# Side-chain edits in a nanobody designed against a DUF2922 protein

Target, a DUF2922 domain-containing protein from Candidatus Avacidaminococcus intestinavium: MSKVLELVFKDAKGKTKSFNINDPRDTVTKAEAETAMKSIITANVFNTTNGDLTDISEARVRTTVVEPLA

Starting binder, a 124-residue nanobody (VHH): DVQLVESGGGLVQPGGSLRLSCAYSGSGIRLLLMDWYRQAPGKERELVAGIHKNKYTGADSTNYADSVKGRFTISRDSAKNTVYLQMNSLKPEDTAVYYCNALLESSSGESLYWGQGTQVTVSS

The target site comprises a helix face (E32 to A43), a strand (F19 to N22) and adjoining loops, including N44 to N47. Numbering is sequential along each chain rather than by an antibody scheme. All structures and changes in binding are computed, not measured. Each candidate edits the binder and is compared with the reference, the best design so far.

## 1. L112→D + Y113→F

With L112→D + Y113→F, binding is expected to fall sharply. In the reference, these CDR3 residues rest on the target strand: L112 against I21, with backbone hydrogen bonds to N20 and N22, and Y113 against N22. The candidate has no reliable pose. A charge beside nonpolar target I21 may be costly, though the edits are not separated.

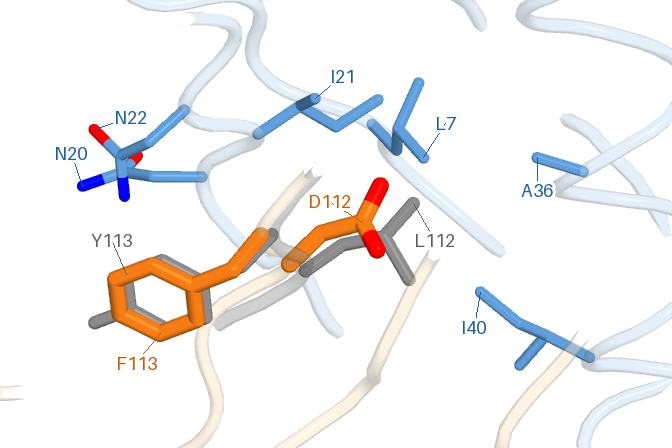
L112→D + Y113→F overlaid on the earlier pose near target N20, I21 and N22, with old side chains gray, new ones orange and target residues blue. Dashes in these pictures mark polar contacts in a single prediction; some don't hold up in repeat predictions, and the text doesn't count them.

## 2. S111→Y

S111→Y probably makes no real difference to predicted affinity. The CDR3 serine only grazes the target strand, whereas tyrosine lies against target N22. The pose shifts and binder L32 loses target V45 and F46, so gains and losses may cancel.

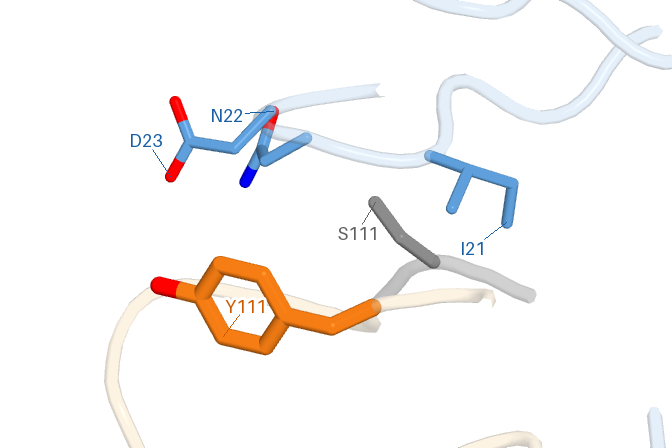
S111→Y near target I21, N22 and D23, with the old binder overlaid on the new pose.

## 3. L33→F

The modelled consequence of L33→F is weaker complex formation. This CDR1 leucine sits against I40 and A43 of the target helix. Phenylalanine yields no dependable pose, perhaps because its rigid ring fits that surface poorly.

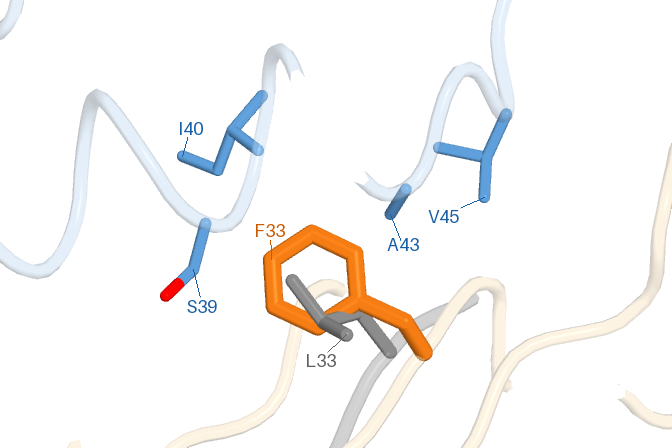
L33→F beside target S39, I40, A43 and V45.

## 4. L103→R

The L103→R form is predicted to perform far worse than the reference. L103, in CDR3, nestles among target F19, I40 and F46. Arginine would bring a charge into this hydrophobic patch, plausibly explaining why no convincing pose emerges.

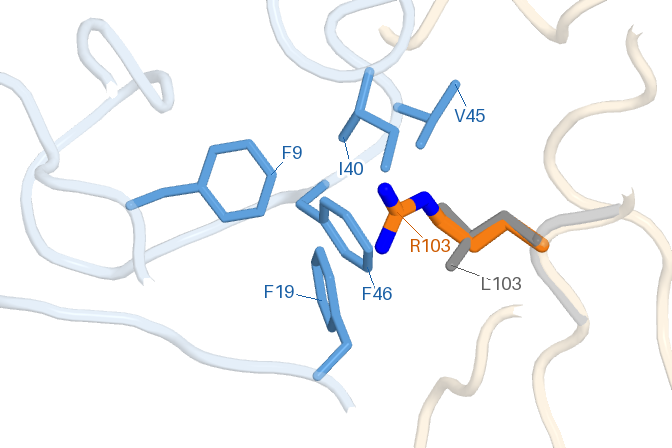
L103→R overlaid on the earlier pose near target F19, I40 and F46.

## 5. G28→S + E110→Y

With G28→S + E110→Y, binding is expected to increase, and this candidate becomes the reference. CDR1 position 28 has no steady target contact before or after. In CDR3, position 110 gives up a salt bridge to target K17 and contact with F19, keeps F46, and pairs its backbone with N22.

The pose shifts: binder S108 also hydrogen-bonds to target N22, and L112 meets target A36, while binder L32 leaves target V45 and F46. Tyrosine may suit the aromatic neighbourhood better than glutamate, but neither edit is tested alone.

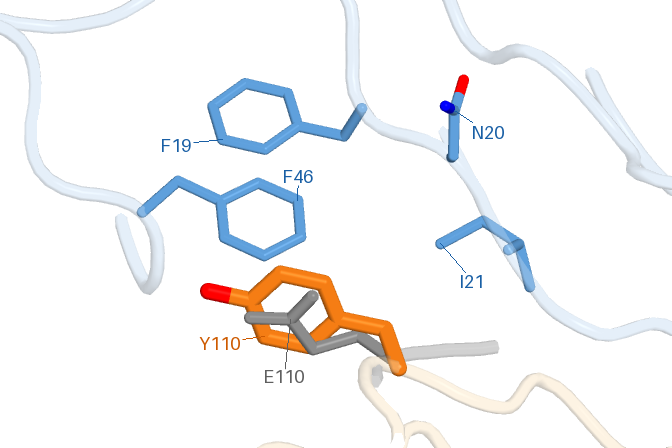
E110→Y near target F19, N20, I21 and F46, with the old binder overlaid on the new pose.

## 6. E105→T + S111→T

E105→T + S111→T probably brings a gain in predicted affinity, and both CDR3 edits are carried forward. Position 105 remains without steady target contact. T111 rests on target N22 and P24, where serine made only glancing contact with the strand. Binder Y110 and L112 add backbone hydrogen bonds to target N22, and binder L4 adds one to target R25. The β-branched threonine may favor strand pairing, although credit cannot be divided.

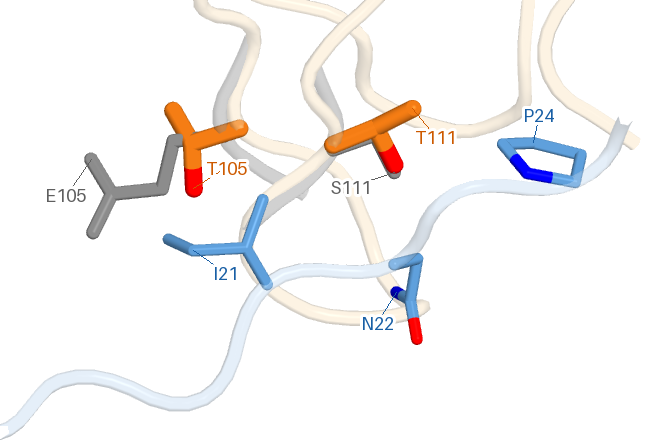
S111→T + E105→T, shown with target I21, N22 and P24.

## 7. L33→V + K55→S

For L33→V + K55→S, the computed result is a loss in binding. The shorter valine trades target S39 and I40 for V45. In CDR2, K55 hydrogen-bonds to target N44 and the F46 backbone and forms a salt bridge with D52; serine merely brushes N44. A new hydrogen bond from binder Y56 to target D52 apparently cannot compensate.

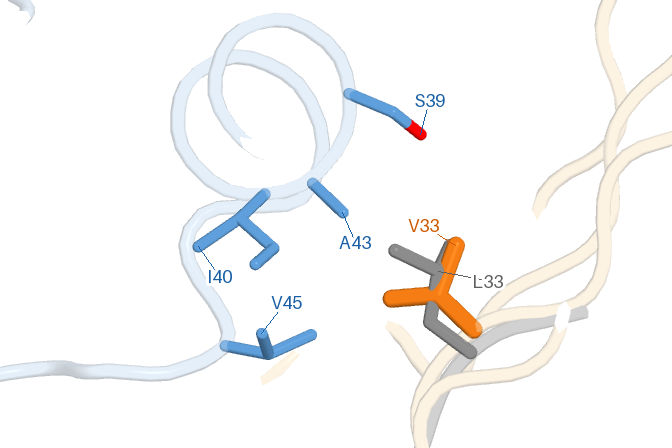
L33→V beside target S39, I40, A43 and V45.

## 8. Y56→F

The Y56→F form is predicted to perform on a par with the reference. This CDR2 tyrosine only skims target N44 and D52, and phenylalanine still skims N44. The hydroxyl seems to contribute little.

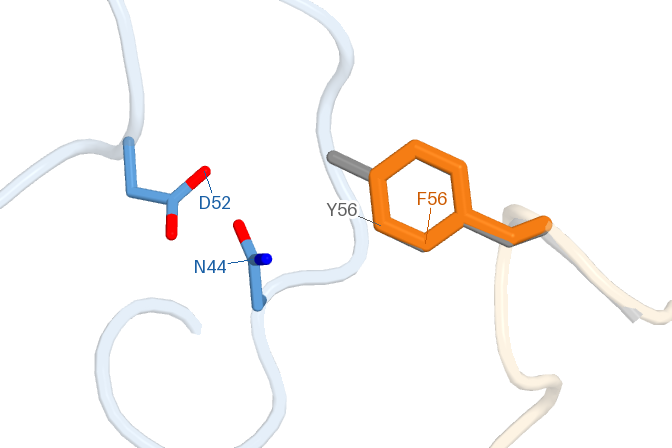
Y56→F near target N44 and D52.

## 9. L103→F + G109→Y

With L103→F + G109→Y, binding is expected to decrease steeply. F103 keeps target I40 and F46 and adds V45, while CDR3 position 109 remains marginal to target N22. Binder S108 and Y110 each lose a backbone hydrogen bond to target N22, and L4 loses its bond to target R25. Added bulk or the loss of a flexible glycine could be disturbing the loop.

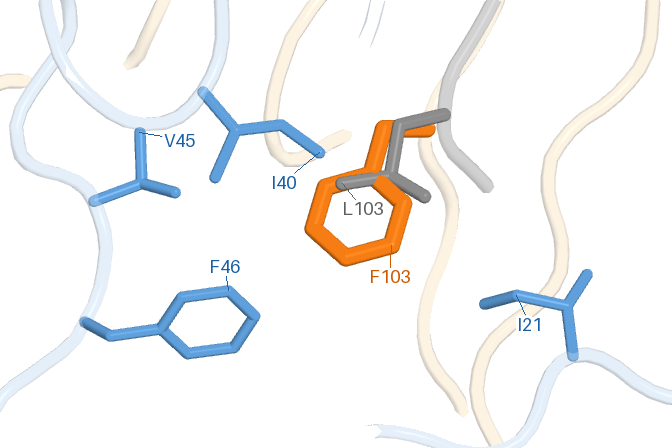
L103→F among target I21, I40, V45 and F46.

## 10. Y56→E + L103→W

Y56→E + L103→W probably causes a large loss in predicted affinity. E56 makes no steady contact. W103 reaches beyond target I40 and F46 to L7 and F9, but binder Y110 loses its backbone hydrogen bonds to target N22. The large ring may displace CDR3, and glutamate could also be unwelcome near target D52.

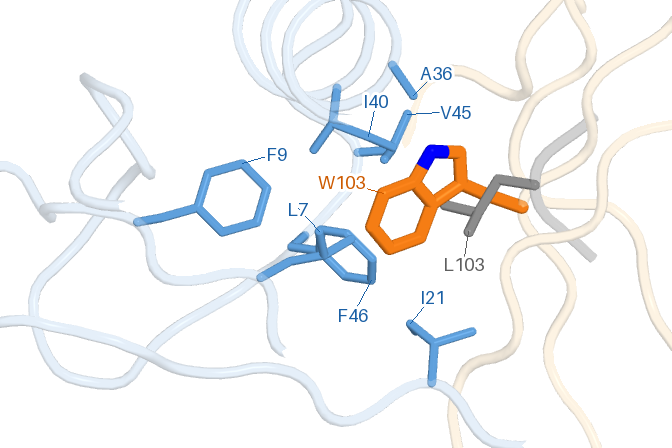
L103→W among target L7, F9, I40 and F46.

## 11. T111→Y

The modelled consequence of T111→Y is improved binding, making this the new reference. Y111 lies against target N22 and D23 instead of N22 and P24. Binder L112 gains contact with target I21, and Y113 hydrogen-bonds to the target D23 backbone, although binder R45 loses a salt bridge to target E32. Tyrosine was neutral here in candidate 2, so its benefit may depend on the intervening edits.

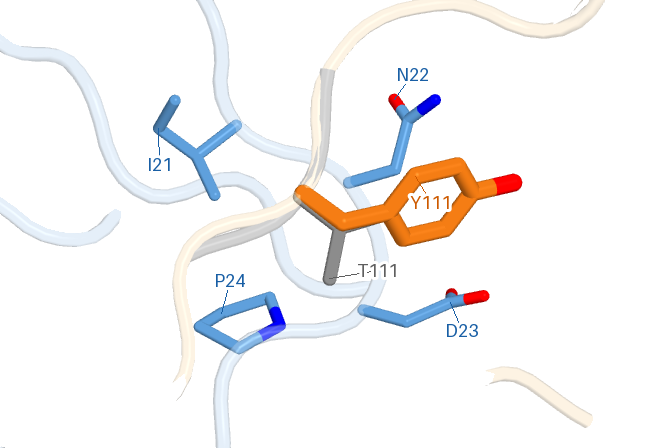
T111→Y beside target I21, N22, D23 and P24.

## 12. H52→R + Y56→Q

The H52→R + Y56→Q form is predicted to bind worse than the reference. H52, in CDR2, touches target A43 and V45 and hydrogen-bonds to the A43 backbone. Arginine still touches A43 but bonds to target S39 instead, and binder L33 loses contact with that serine. Q56 has no steady contact. Arginine may crowd its neighbour, but either edit could contribute.

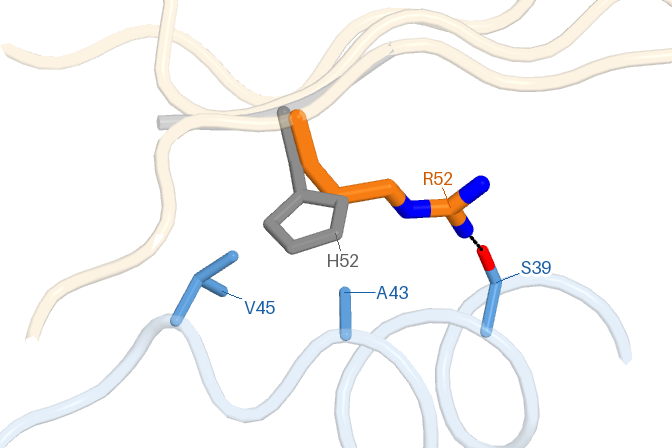
H52→R near target S39, A43 and V45.

## 13. L103→F + Y110→W

With L103→F + Y110→W, binding is expected to drop substantially. F103 again adds target V45, and W110 adds target F19 while retaining F46 and backbone pairing with N22. These contacts do not explain the decline, though every replacement tried for L103 accompanies a large predicted loss.

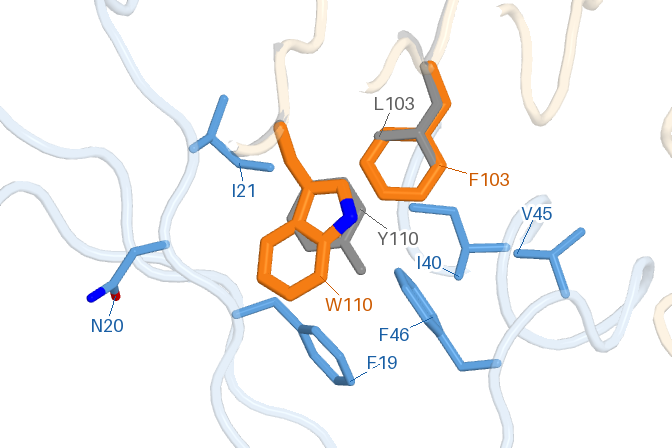
L103→F + Y110→W near target F19, I40, V45 and F46.

## 14. L112→R + Y113→W

L112→R + Y113→W probably means much lower predicted affinity. R112 pairs its backbone with target N22 and touches D23, but abandons the nonpolar I21 and A36. W113 moves from target R25 to P24 and lacks tyrosine's hydrogen bond to the D23 backbone. Losing the leucine's hydrophobic contacts is a plausible contributor.

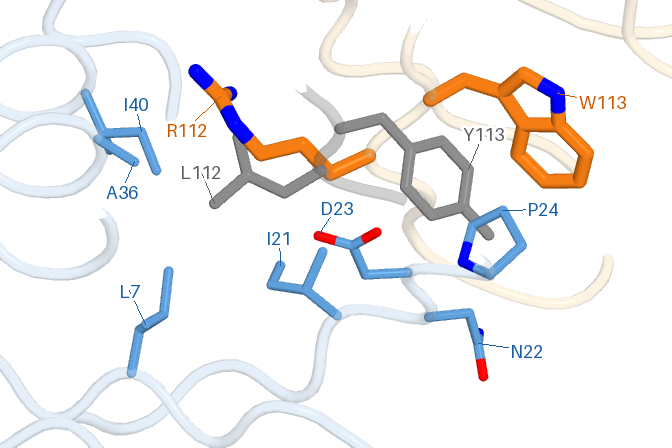
L112→R + Y113→W near target I21, N22, D23, P24 and A36.

## 15. Y110→F + L112→W

For Y110→F + L112→W, the computed result is a large loss in binding. F110 preserves the tyrosine's contacts. W112 extends beyond target I21 and A36 to L5, V28, E32 and A33. Wider contact alone does not account for a loss; tryptophan may be too large for the space between strand and helix.

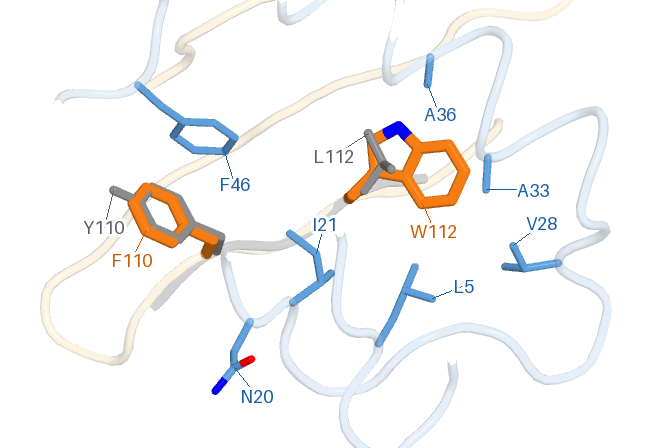
Y110→F + L112→W near target L5, I21, V28, A36 and F46.

## 16. Y56→Q + Y113→W

The Y56→Q + Y113→W form is predicted to underperform the reference. Q56 loses a faint contact with target D52. W113 stays on target R25 but drops the hydrogen bond to the D23 backbone. That bond may matter, although Y56→Q also appears in the less favorable candidate 12.

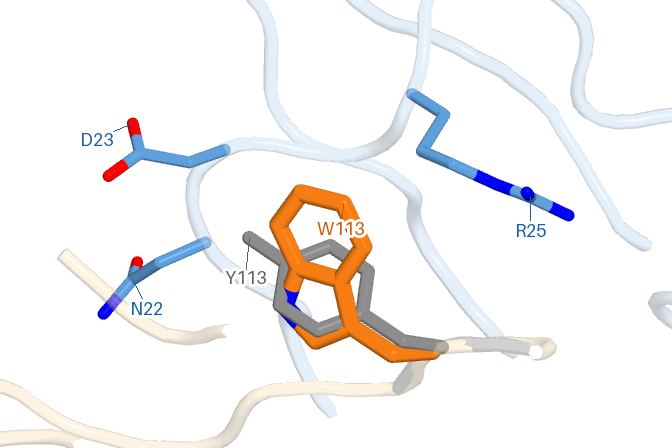
Y113→W beside target N22, D23 and R25.

## 17. H52→K + N101→L

With H52→K + N101→L, binding is expected to stay level. K52 still touches target A43 but loses the hydrogen bond to it and the contact with V45. In CDR3, L101 settles against target A36, which asparagine scarcely reached, and binder R45 regains its salt bridge to target E32. These changes may offset one another.

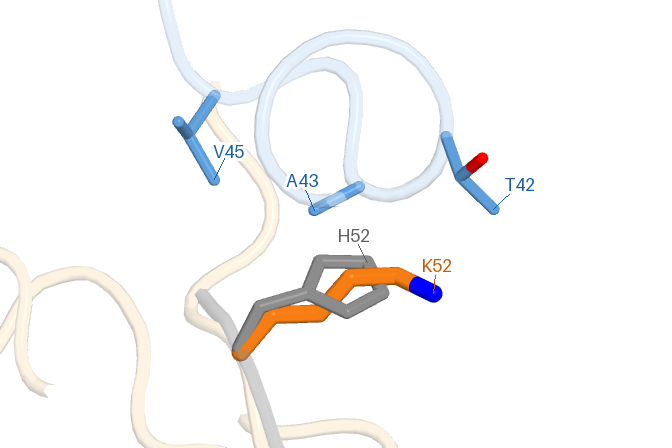
H52→K near target T42, A43 and V45.

## The resulting design and what the target favors

Candidate 11 is the best overall. It carries G28→S + E105→T + E110→Y + S111→Y, has a confidently modelled interface, and is predicted to bind far better than the starting nanobody.

Final binder: DVQLVESGGGLVQPGGSLRLSCAYSGSSIRLLLMDWYRQAPGKERELVAGIHKNKYTGADSTNYADSVKGRFTISRDSAKNTVYLQMNSLKPEDTAVYYCNALLTSSSGYYLYWGQGTQVTVSS

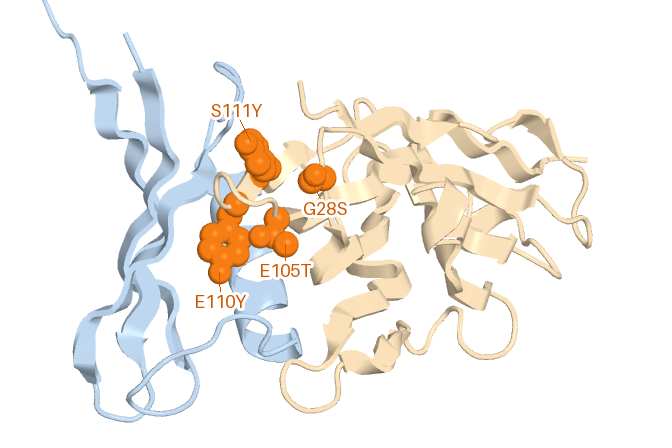
The whole final complex, with the target pale blue, the binder pale orange and side chains differing from the start as orange spheres.

The predictions favor a CDR3 held along the target strand, with binder S108 and Y110 making backbone hydrogen bonds to target N22. Tyrosines suit binder positions 110, 111 and 113, against target F46, N22/D23 and D23/R25 respectively. Leucine is preferred at binder 103, on target I40 and F46; at 112, on target I21 and A36; and at 33, on target S39 and I40.

The favored design also keeps binder K55 reaching target N44, F46 and D52, binder D35 hydrogen-bonded to target S39, and framework Y37 and W114 on the target helix. Binder position 56 tolerates phenylalanine, and 52 tolerates lysine alongside L101. The predictions argue most strongly against charges or large aromatic rings at 103 and 112, although most were tried with a second edit. At those positions, the aromatics touch more of the target yet accompany much weaker predicted binding.